# Substitutions in a nanobody directed at the activator of ProP

The starting design is a 123-residue nanobody (VHH) that rests all three of its complementarity-determining regions (CDRs) on a patch of helices and loops. Its target is the activator of osmoprotectant transporter ProP from Enterobacterales, or possibly one domain of that protein.

Target sequence: MTLDKNQRAMMLRESWPLLFTQEPLKPMKTGIMQDLITDAEKRKIDFPGLEIGKALKRYTRTIPYQLALASDSQRYDIHGQPDGVVTEEQRQMALTWLKNNPNYPQDAEKSDVAKKAR

Starting nanobody: EVQLVESGGGLVQPGRSLTLSCAASGFTAIRYTMGWYRQAPGKQRELVAAIGIVFTKYADSVKGRFTISRDNAKNSIYLQMNSLRPEDTALYYCAKALRSYNPLGSPDSKVYWGQGTQVTVSS

Predicted starting complex, target first:
Amino acid sequence: MTLDKNQRAMMLRESWPLLFTQEPLKPMKTGIMQDLITDAEKRKIDFPGLEIGKALKRYTRTIPYQLALASDSQRYDIHGQPDGVVTEEQRQMALTWLKNNPNYPQDAEKSDVAKKAR
Amino acid sequence: EVQLVESGGGLVQPGRSLTLSCAASGFTAIRYTMGWYRQAPGKQRELVAAIGIVFTKYADSVKGRFTISRDNAKNSIYLQMNSLRPEDTALYYCAKALRSYNPLGSPDSKVYWGQGTQVTVSS
């Protein structure tokens, strides 16, 4: 089964809502990929590991997720429960990622919803 | 429930200092751009200062005199106002961007507002 990016994101939210729903995002525990694969197999969710991996890659390469890493000390398991911590090194990596992202921070001139002024 | 509670306003003489405080609840402040706006009588609200996790920004009229800061343990932001001038007289509002990736400062910005605290600079 081949999924597009929106279908993969929807399947993450539907399959593990306590981890993948809503702002603010929850930093994921170390080893979350294998836990998701194992749980999908157990529950007979048609979500192949390759597609789970693509979904996680997109989920983590976002400003909201990097803000969560930079600002939260906790990591969370597939049930949304605390499991592990964000280390100081990991927090600093997220801060660097944010500082170097051209879409963040947004200035006053970029505070509007995507206007066509450019 | 998002709540922003400003305090620290008052009447002061020109050249003096004030510190404004904004206690935030219902969300984790460091995850959002937050800031201070002000509105003088008969004028539109204007952004004074903004703070995000990796940046600060100031209006040209206050740069060098005002400093925005954040205390994560108290989930609060502050505005240190030095060398106050009569033209700084205004109602000062704490603001929070709607979403973590939203900035402040545009007329169309979606923000949560506090109730405001009055600053009056007069002889």

Residues are numbered sequentially along each chain, not by an antibody scheme. In CDR1, I30 lies against target S71, while R31 touches target P24, hydrogen-bonds to S71 and forms a salt bridge with D72. In CDR2, I53 meets the target's helical residues L67, A70 and L95, and V54 and F55 cover target loop residues Y104 and P105. In CDR3, the backbone of S100 hydrogen-bonds to target E23, Y101 rests on target P64, and P103 reaches target Q106 and S111.

All structures and effects described here come from computation, not from experiment. Each mutant is built on and compared with the baseline, the best design up to that point.

## I53→F, F55→L and L98→N

Binder I53 touches target L67, A70 and L95, binder F55 touches target P105, and binder L98 has no lasting partner. This mutant is predicted to bind much more weakly and is discarded. It cannot be placed reliably on the target. Reshaping two hydrophobic contacts may spoil the fit of CDR2, although the polar N98 could also disturb CDR3.

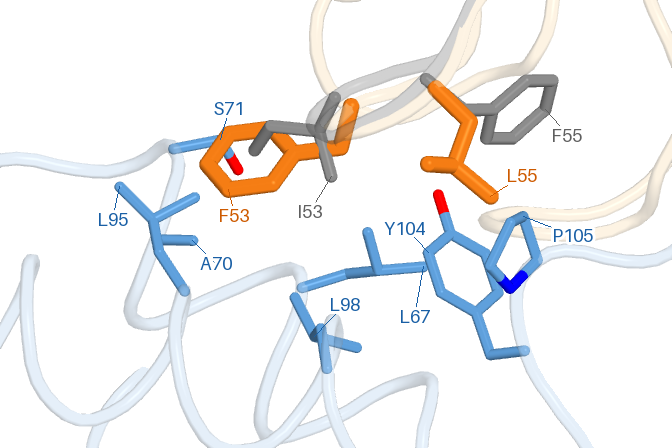
I53→F and F55→L on the baseline pose near target L67, A70, L95 and P105, with old side chains gray, new ones orange and target residues blue. Each close-up shows one of several predicted models, with close polar atoms joined by dashes; the text counts only contacts that most of the models share.

## F55→M, R99→F and D108→I

Binder F55 covers target P105, R99 grazes target E23, and D108 makes no regular contact. Together the substitutions are expected to hurt greatly, so the baseline stands. No dependable binding mode emerges. Aromatic rings stack well on proline, and losing that pairing is one possible cause.

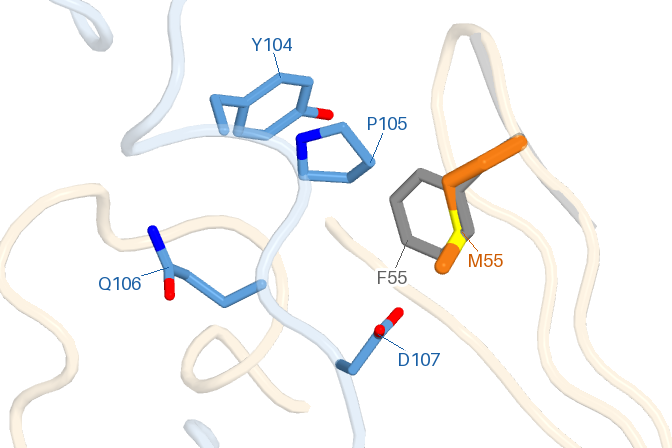
F55→M laid onto the baseline pose beside target Y104, P105, Q106 and D107.

## S106→D

S106 in CDR3 only brushes target A108. With aspartate here, predicted binding is essentially unchanged, and serine stays. The nanobody shifts, D106 just reaches target R118, and two contacts disappear: the hydrogen bond from R31 to target S71 and the packing of I53 against target L67. The new pairing of charges is probably too marginal to add much.

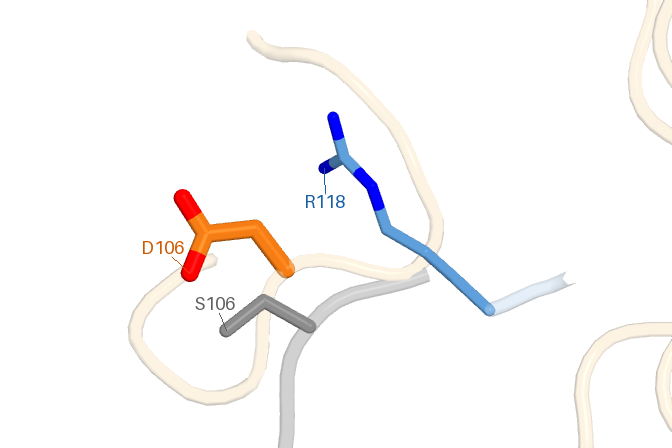
S106→D near target R118, with the old binder laid onto the new pose.

## D108→Q and S109→T

Neither of these CDR3 residues touches the target consistently. The pair is expected neither to help nor to hurt and is not retained. Both new side chains also stay clear of the target, which may explain the tolerance, although the pose moves and binder I53 leaves target L67.

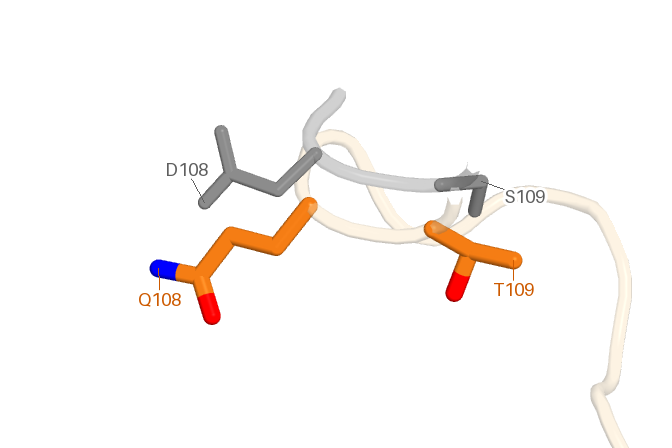
D108→Q and S109→T, with the old binder laid onto the new pose and no target residue close enough to draw.

## T28→D and K110→L

T28 in CDR1 and K110 in CDR3 both lack a stable target partner. The mutant is predicted to bind more tightly and becomes the baseline. Neither new residue engages the target, and binder I53 loses target L67 as the nanobody resettles, so the contacts do not explain the gain. A more negative net charge or altered loop conformation might contribute.

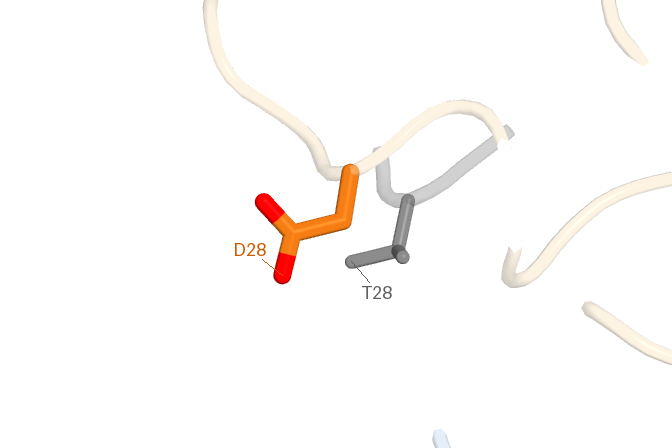
T28→D, with no target residue within drawing range.

## R99→K and S100→W

In the new baseline, binder R99 lies against target E23. Binder S100 hydrogen-bonds to that glutamate through both backbone and side chain, and touches target P24. Weaker binding is predicted for this mutant, which is set aside. In a shifted pose, binder K99 forms a salt bridge with E23, and W100 spreads over target E23, P24, L25, P64 and L67. The serine's hydrogen bonds are gone, and the added contacts apparently fail to replace them.

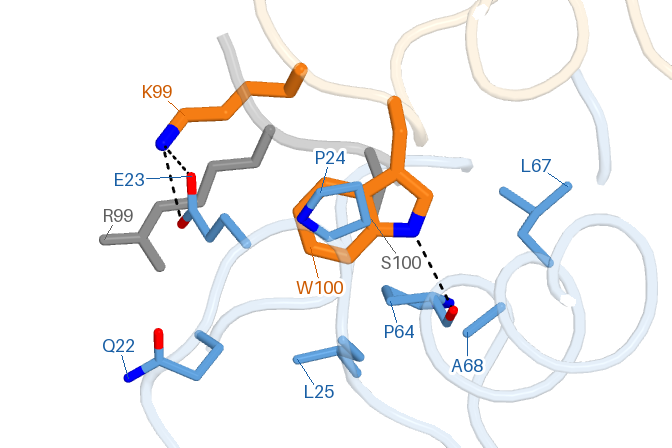
R99→K and S100→W among target E23, P24, L25, P64 and L67.

## Y32→L, S100→R and S106→M

Binder Y32 and S100 both touch target P24, S100 also bonds to target E23, and S106 now has no persistent contact. The combination is expected to hurt severely and is dropped. Its position on the target is uncertain. Removing a ring beside P24 while replacing a small hydrogen-bond donor with a long arginine plausibly undermines the hold on this target loop.

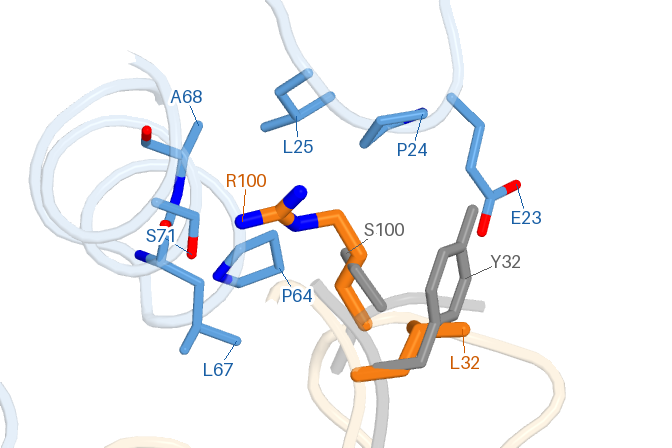
S100→R and Y32→L near target E23, P24, L25 and S71.

## R99→S

Binder R99 leans on target E23. Shortening it to serine leaves predicted binding about the same, and the baseline keeps arginine. S99 scarcely reaches E23, but the pose adjusts so that binder F55 meets target Q106 and binder P103 meets target P105. Either the arginine contributes little or these contacts offset its loss.

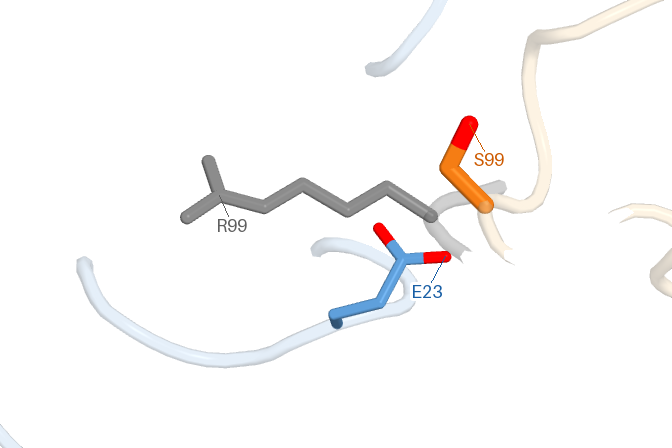
R99→S beside target E23.

## N102→D

N102 in CDR3 has no sustained contact with the target. Its replacement by aspartate is expected to help and is carried forward with D28 and L110. D102 finds no partner either, so the benefit is probably indirect. The nanobody moves, adding a backbone hydrogen bond between its T56 and target D107 and bringing F55 and P103 against target Q106 and P105, respectively. Those two packing contacts also arise with the neutral R99→S, which makes the hydrogen bond the more distinctive gain.

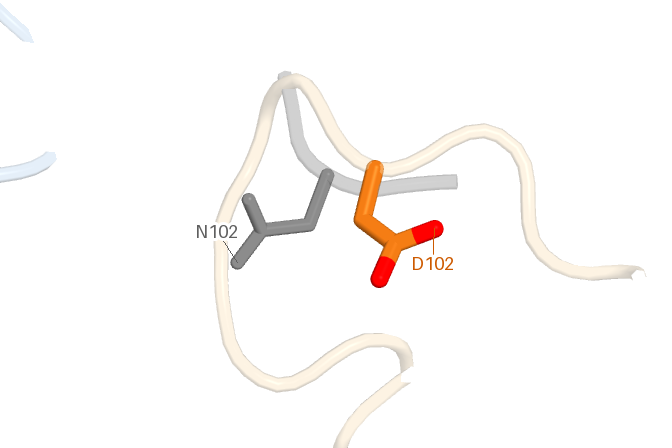
N102→D, with the old binder laid onto the new pose and no target residue near enough to show.

## T33→G and S100→Y

Binder T33 skims target Y104, while S100 holds target E23 and P24. The mutant is predicted to bind far more weakly and goes no further. Modelling yields no trustworthy arrangement of the complex. Tyrosine's hydroxyl probably sits too far from the backbone to stand in for serine's, and glycine may also loosen CDR1.

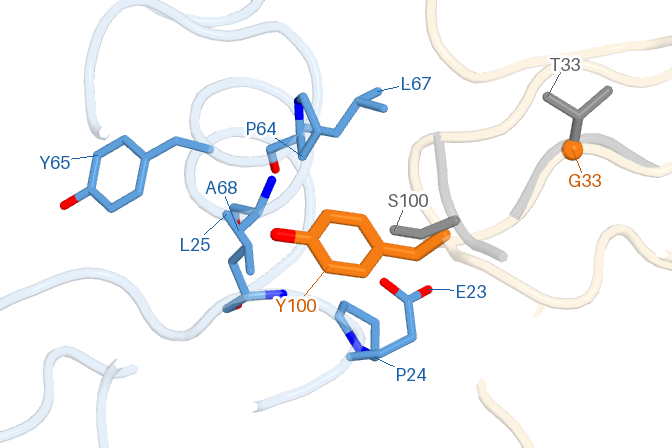
S100→Y and T33→G laid onto the baseline pose near target E23, P24, P64 and L67.

## S106→D with D28, D102 and L110 present

Binder S106 has no regular target partner in this baseline. Here aspartate is expected to hurt, and serine is kept. D106 makes no lasting contact either, leaving the loss unexplained. Because the same substitution is neutral in the starting design, its effect appears to depend on the surrounding sequence or pose.

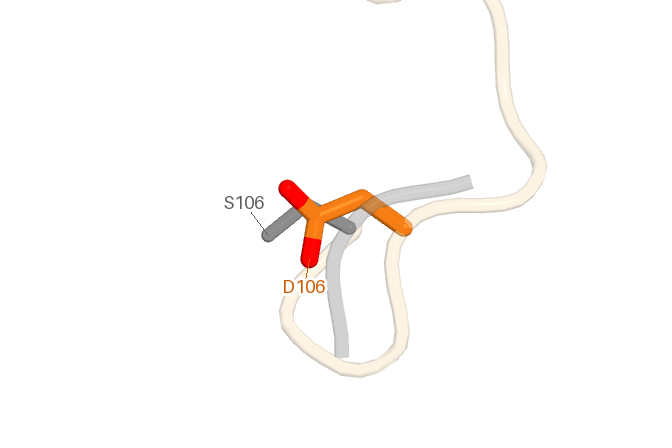
S106→D, with no target residue close enough to draw.

## R31→W and V54→T

Binder R31 touches target P24, hydrogen-bonds to S71 and pairs with the charge of D72. Binder V54 nestles against target L98, K99 and Y104. Much weaker binding is predicted, and both substitutions are rejected. The mutant has no well-defined pose. Tryptophan cannot form the salt bridge, and threonine brings a hydroxyl into a largely nonpolar contact, so either could be responsible.

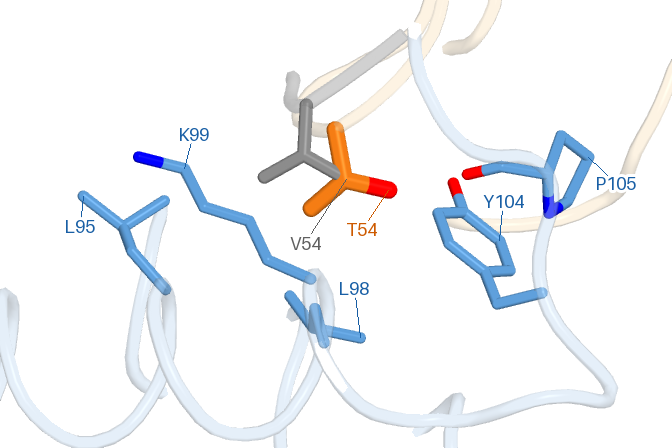
V54→T laid onto the baseline pose among target L95, L98, K99, Y104 and P105.

## P103→V, P107→G and S109→D

Of these CDR3 residues, only P103 engages the target, at P105. The triple mutant is predicted to bind more tightly and takes over as the baseline. V103 touches both target Y104 and P105, while G107 and D109 stay off the interface. Wider hydrophobic packing is a plausible reason, but removing two prolines may also let the loop relax, and the three effects cannot be separated.

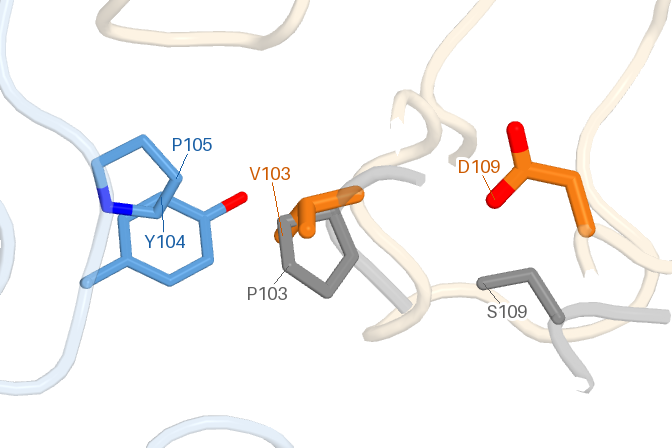
P103→V and S109→D, shown with target Y104 and P105.

## T56→A, R99→L and S100→F

Binder T56 hydrogen-bonds to target D107, R99 lightly touches target E23, and S100 bonds to E23 while resting on target P24. These substitutions are expected to hurt badly, leaving the baseline in place. No convincing complex is obtained. The loss of two hydroxyl groups, each serving an acidic target residue, is a likely cause.

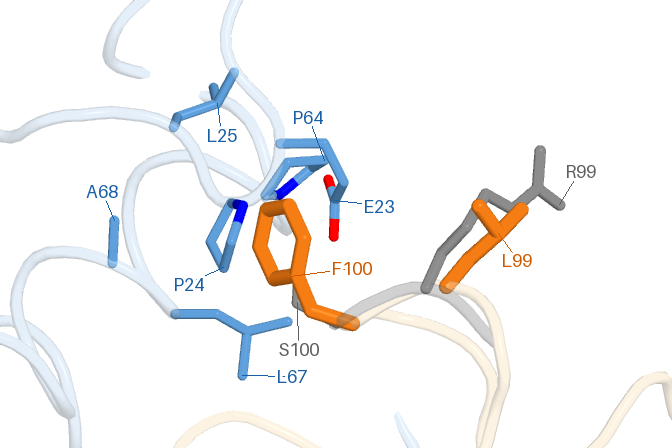
S100→F and R99→L laid onto the baseline pose near target E23, P24, L25 and P64.

## I53→P, T56→I and S106→D

Binder I53 now sits against target A70, S71 and L95, T56 bonds to target D107, and S106 remains unengaged. The mutant is predicted to bind much more weakly and is not adopted. In the altered pose, P53 touches only target L67, I56 has a backbone hydrogen bond to D107, and binder R31 loses its bond to target S71. Proline may distort CDR2 as well as reduce its packing, though the other substitutions could share the cost.

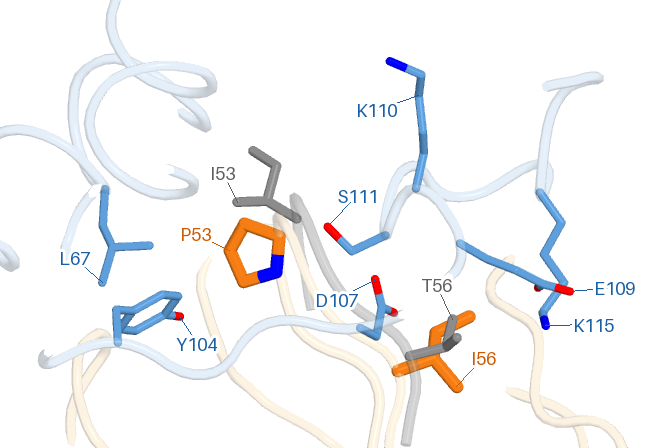
I53→P and T56→I near target L67, Y104 and D107.

## T33→A, R99→K and S100→W

Binder T33 has no consistent contact here, R99 grazes target E23, and S100 engages target E23 and P24. The set is expected to hurt greatly and is abandoned. A33 stays clear of the target, binder K99 again forms a salt bridge with E23, and W100 again covers target E23, P24, L25, P64 and L67. The serine's hydrogen bonds vanish, as does the one from binder T56 to target D107, suggesting that these polar contacts matter more than extra bulk.

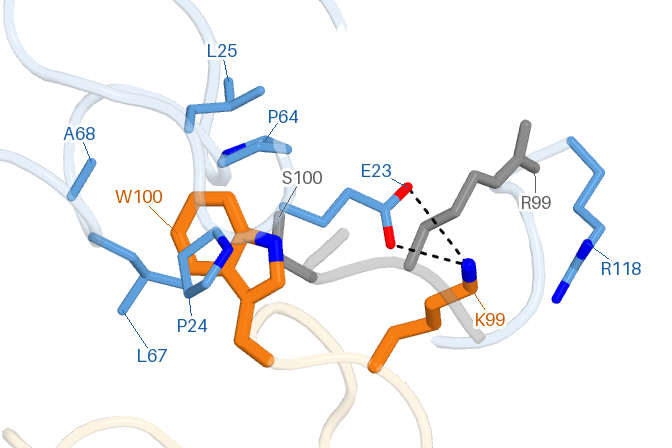
S100→W and R99→K with target E23, P24, L25, P64, L67 and R118.

## Y101→L

Binder Y101 rests on P64 in a target helix. With leucine as the only change, the nanobody is predicted to bind far more weakly, so tyrosine is retained. L101 touches both target I63 and P64, but binder R31 loses its hydrogen bond to target S71. The flat ring probably suits the proline better than a branched chain does, and may help seat the other loops.

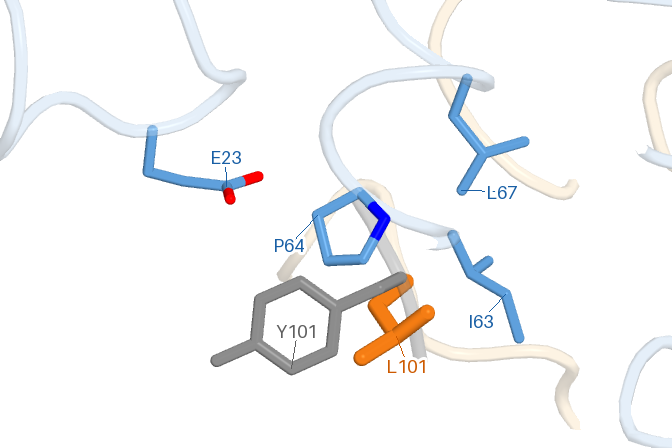
Y101→L near target E23, I63, P64 and L67.

## The final design and what the target favors

The best design overall carries T28→D, N102→D, P103→V, P107→G, S109→D and K110→L. It is predicted to bind much more tightly than the starting design, with moderate confidence in the modelled interface.

Final nanobody: EVQLVESGGGLVQPGRSLTLSCAASGFDAIRYTMGWYRQAPGKQRELVAAIGIVFTKYADSVKGRFTISRDNAKNSIYLQMNSLRPEDTALYYCAKALRSYDVLGSGDDLVYWGQGTQVTVSS

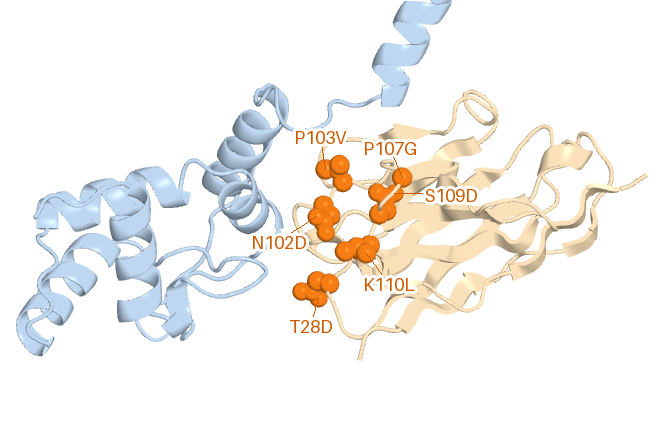
The final complex, with the target pale blue, the binder pale orange and side chains that differ from the start as orange spheres.

The predictions favor a binder that gives three acidic target residues a polar partner each: arginine at position 31 for D72 and neighboring S71, threonine at 56 for D107, and a small serine at 100 for E23. They also favor nonpolar side chains, with I53 and V54 against the target helices around A70, L95 and L98, and F55 and V103 over target Y104 and P105. The binder's aromatic Y32, F55 and Y101 meet target P24, P105 and P64, respectively. Among these binder positions only 101 is tested alone, so the other preferences are inferred from contacts and combined substitutions.

Every mutant with a large residue at binder position 100 is predicted to bind more weakly, even when it touches more of the target. The predictions likewise argue against removing the aromatic rings or reshaping binder positions 53 to 56, whereas position 99 tolerates serine. They favor keeping these central contacts and adjusting the residues around them, where five of the six retained substitutions lie without steadily touching the target.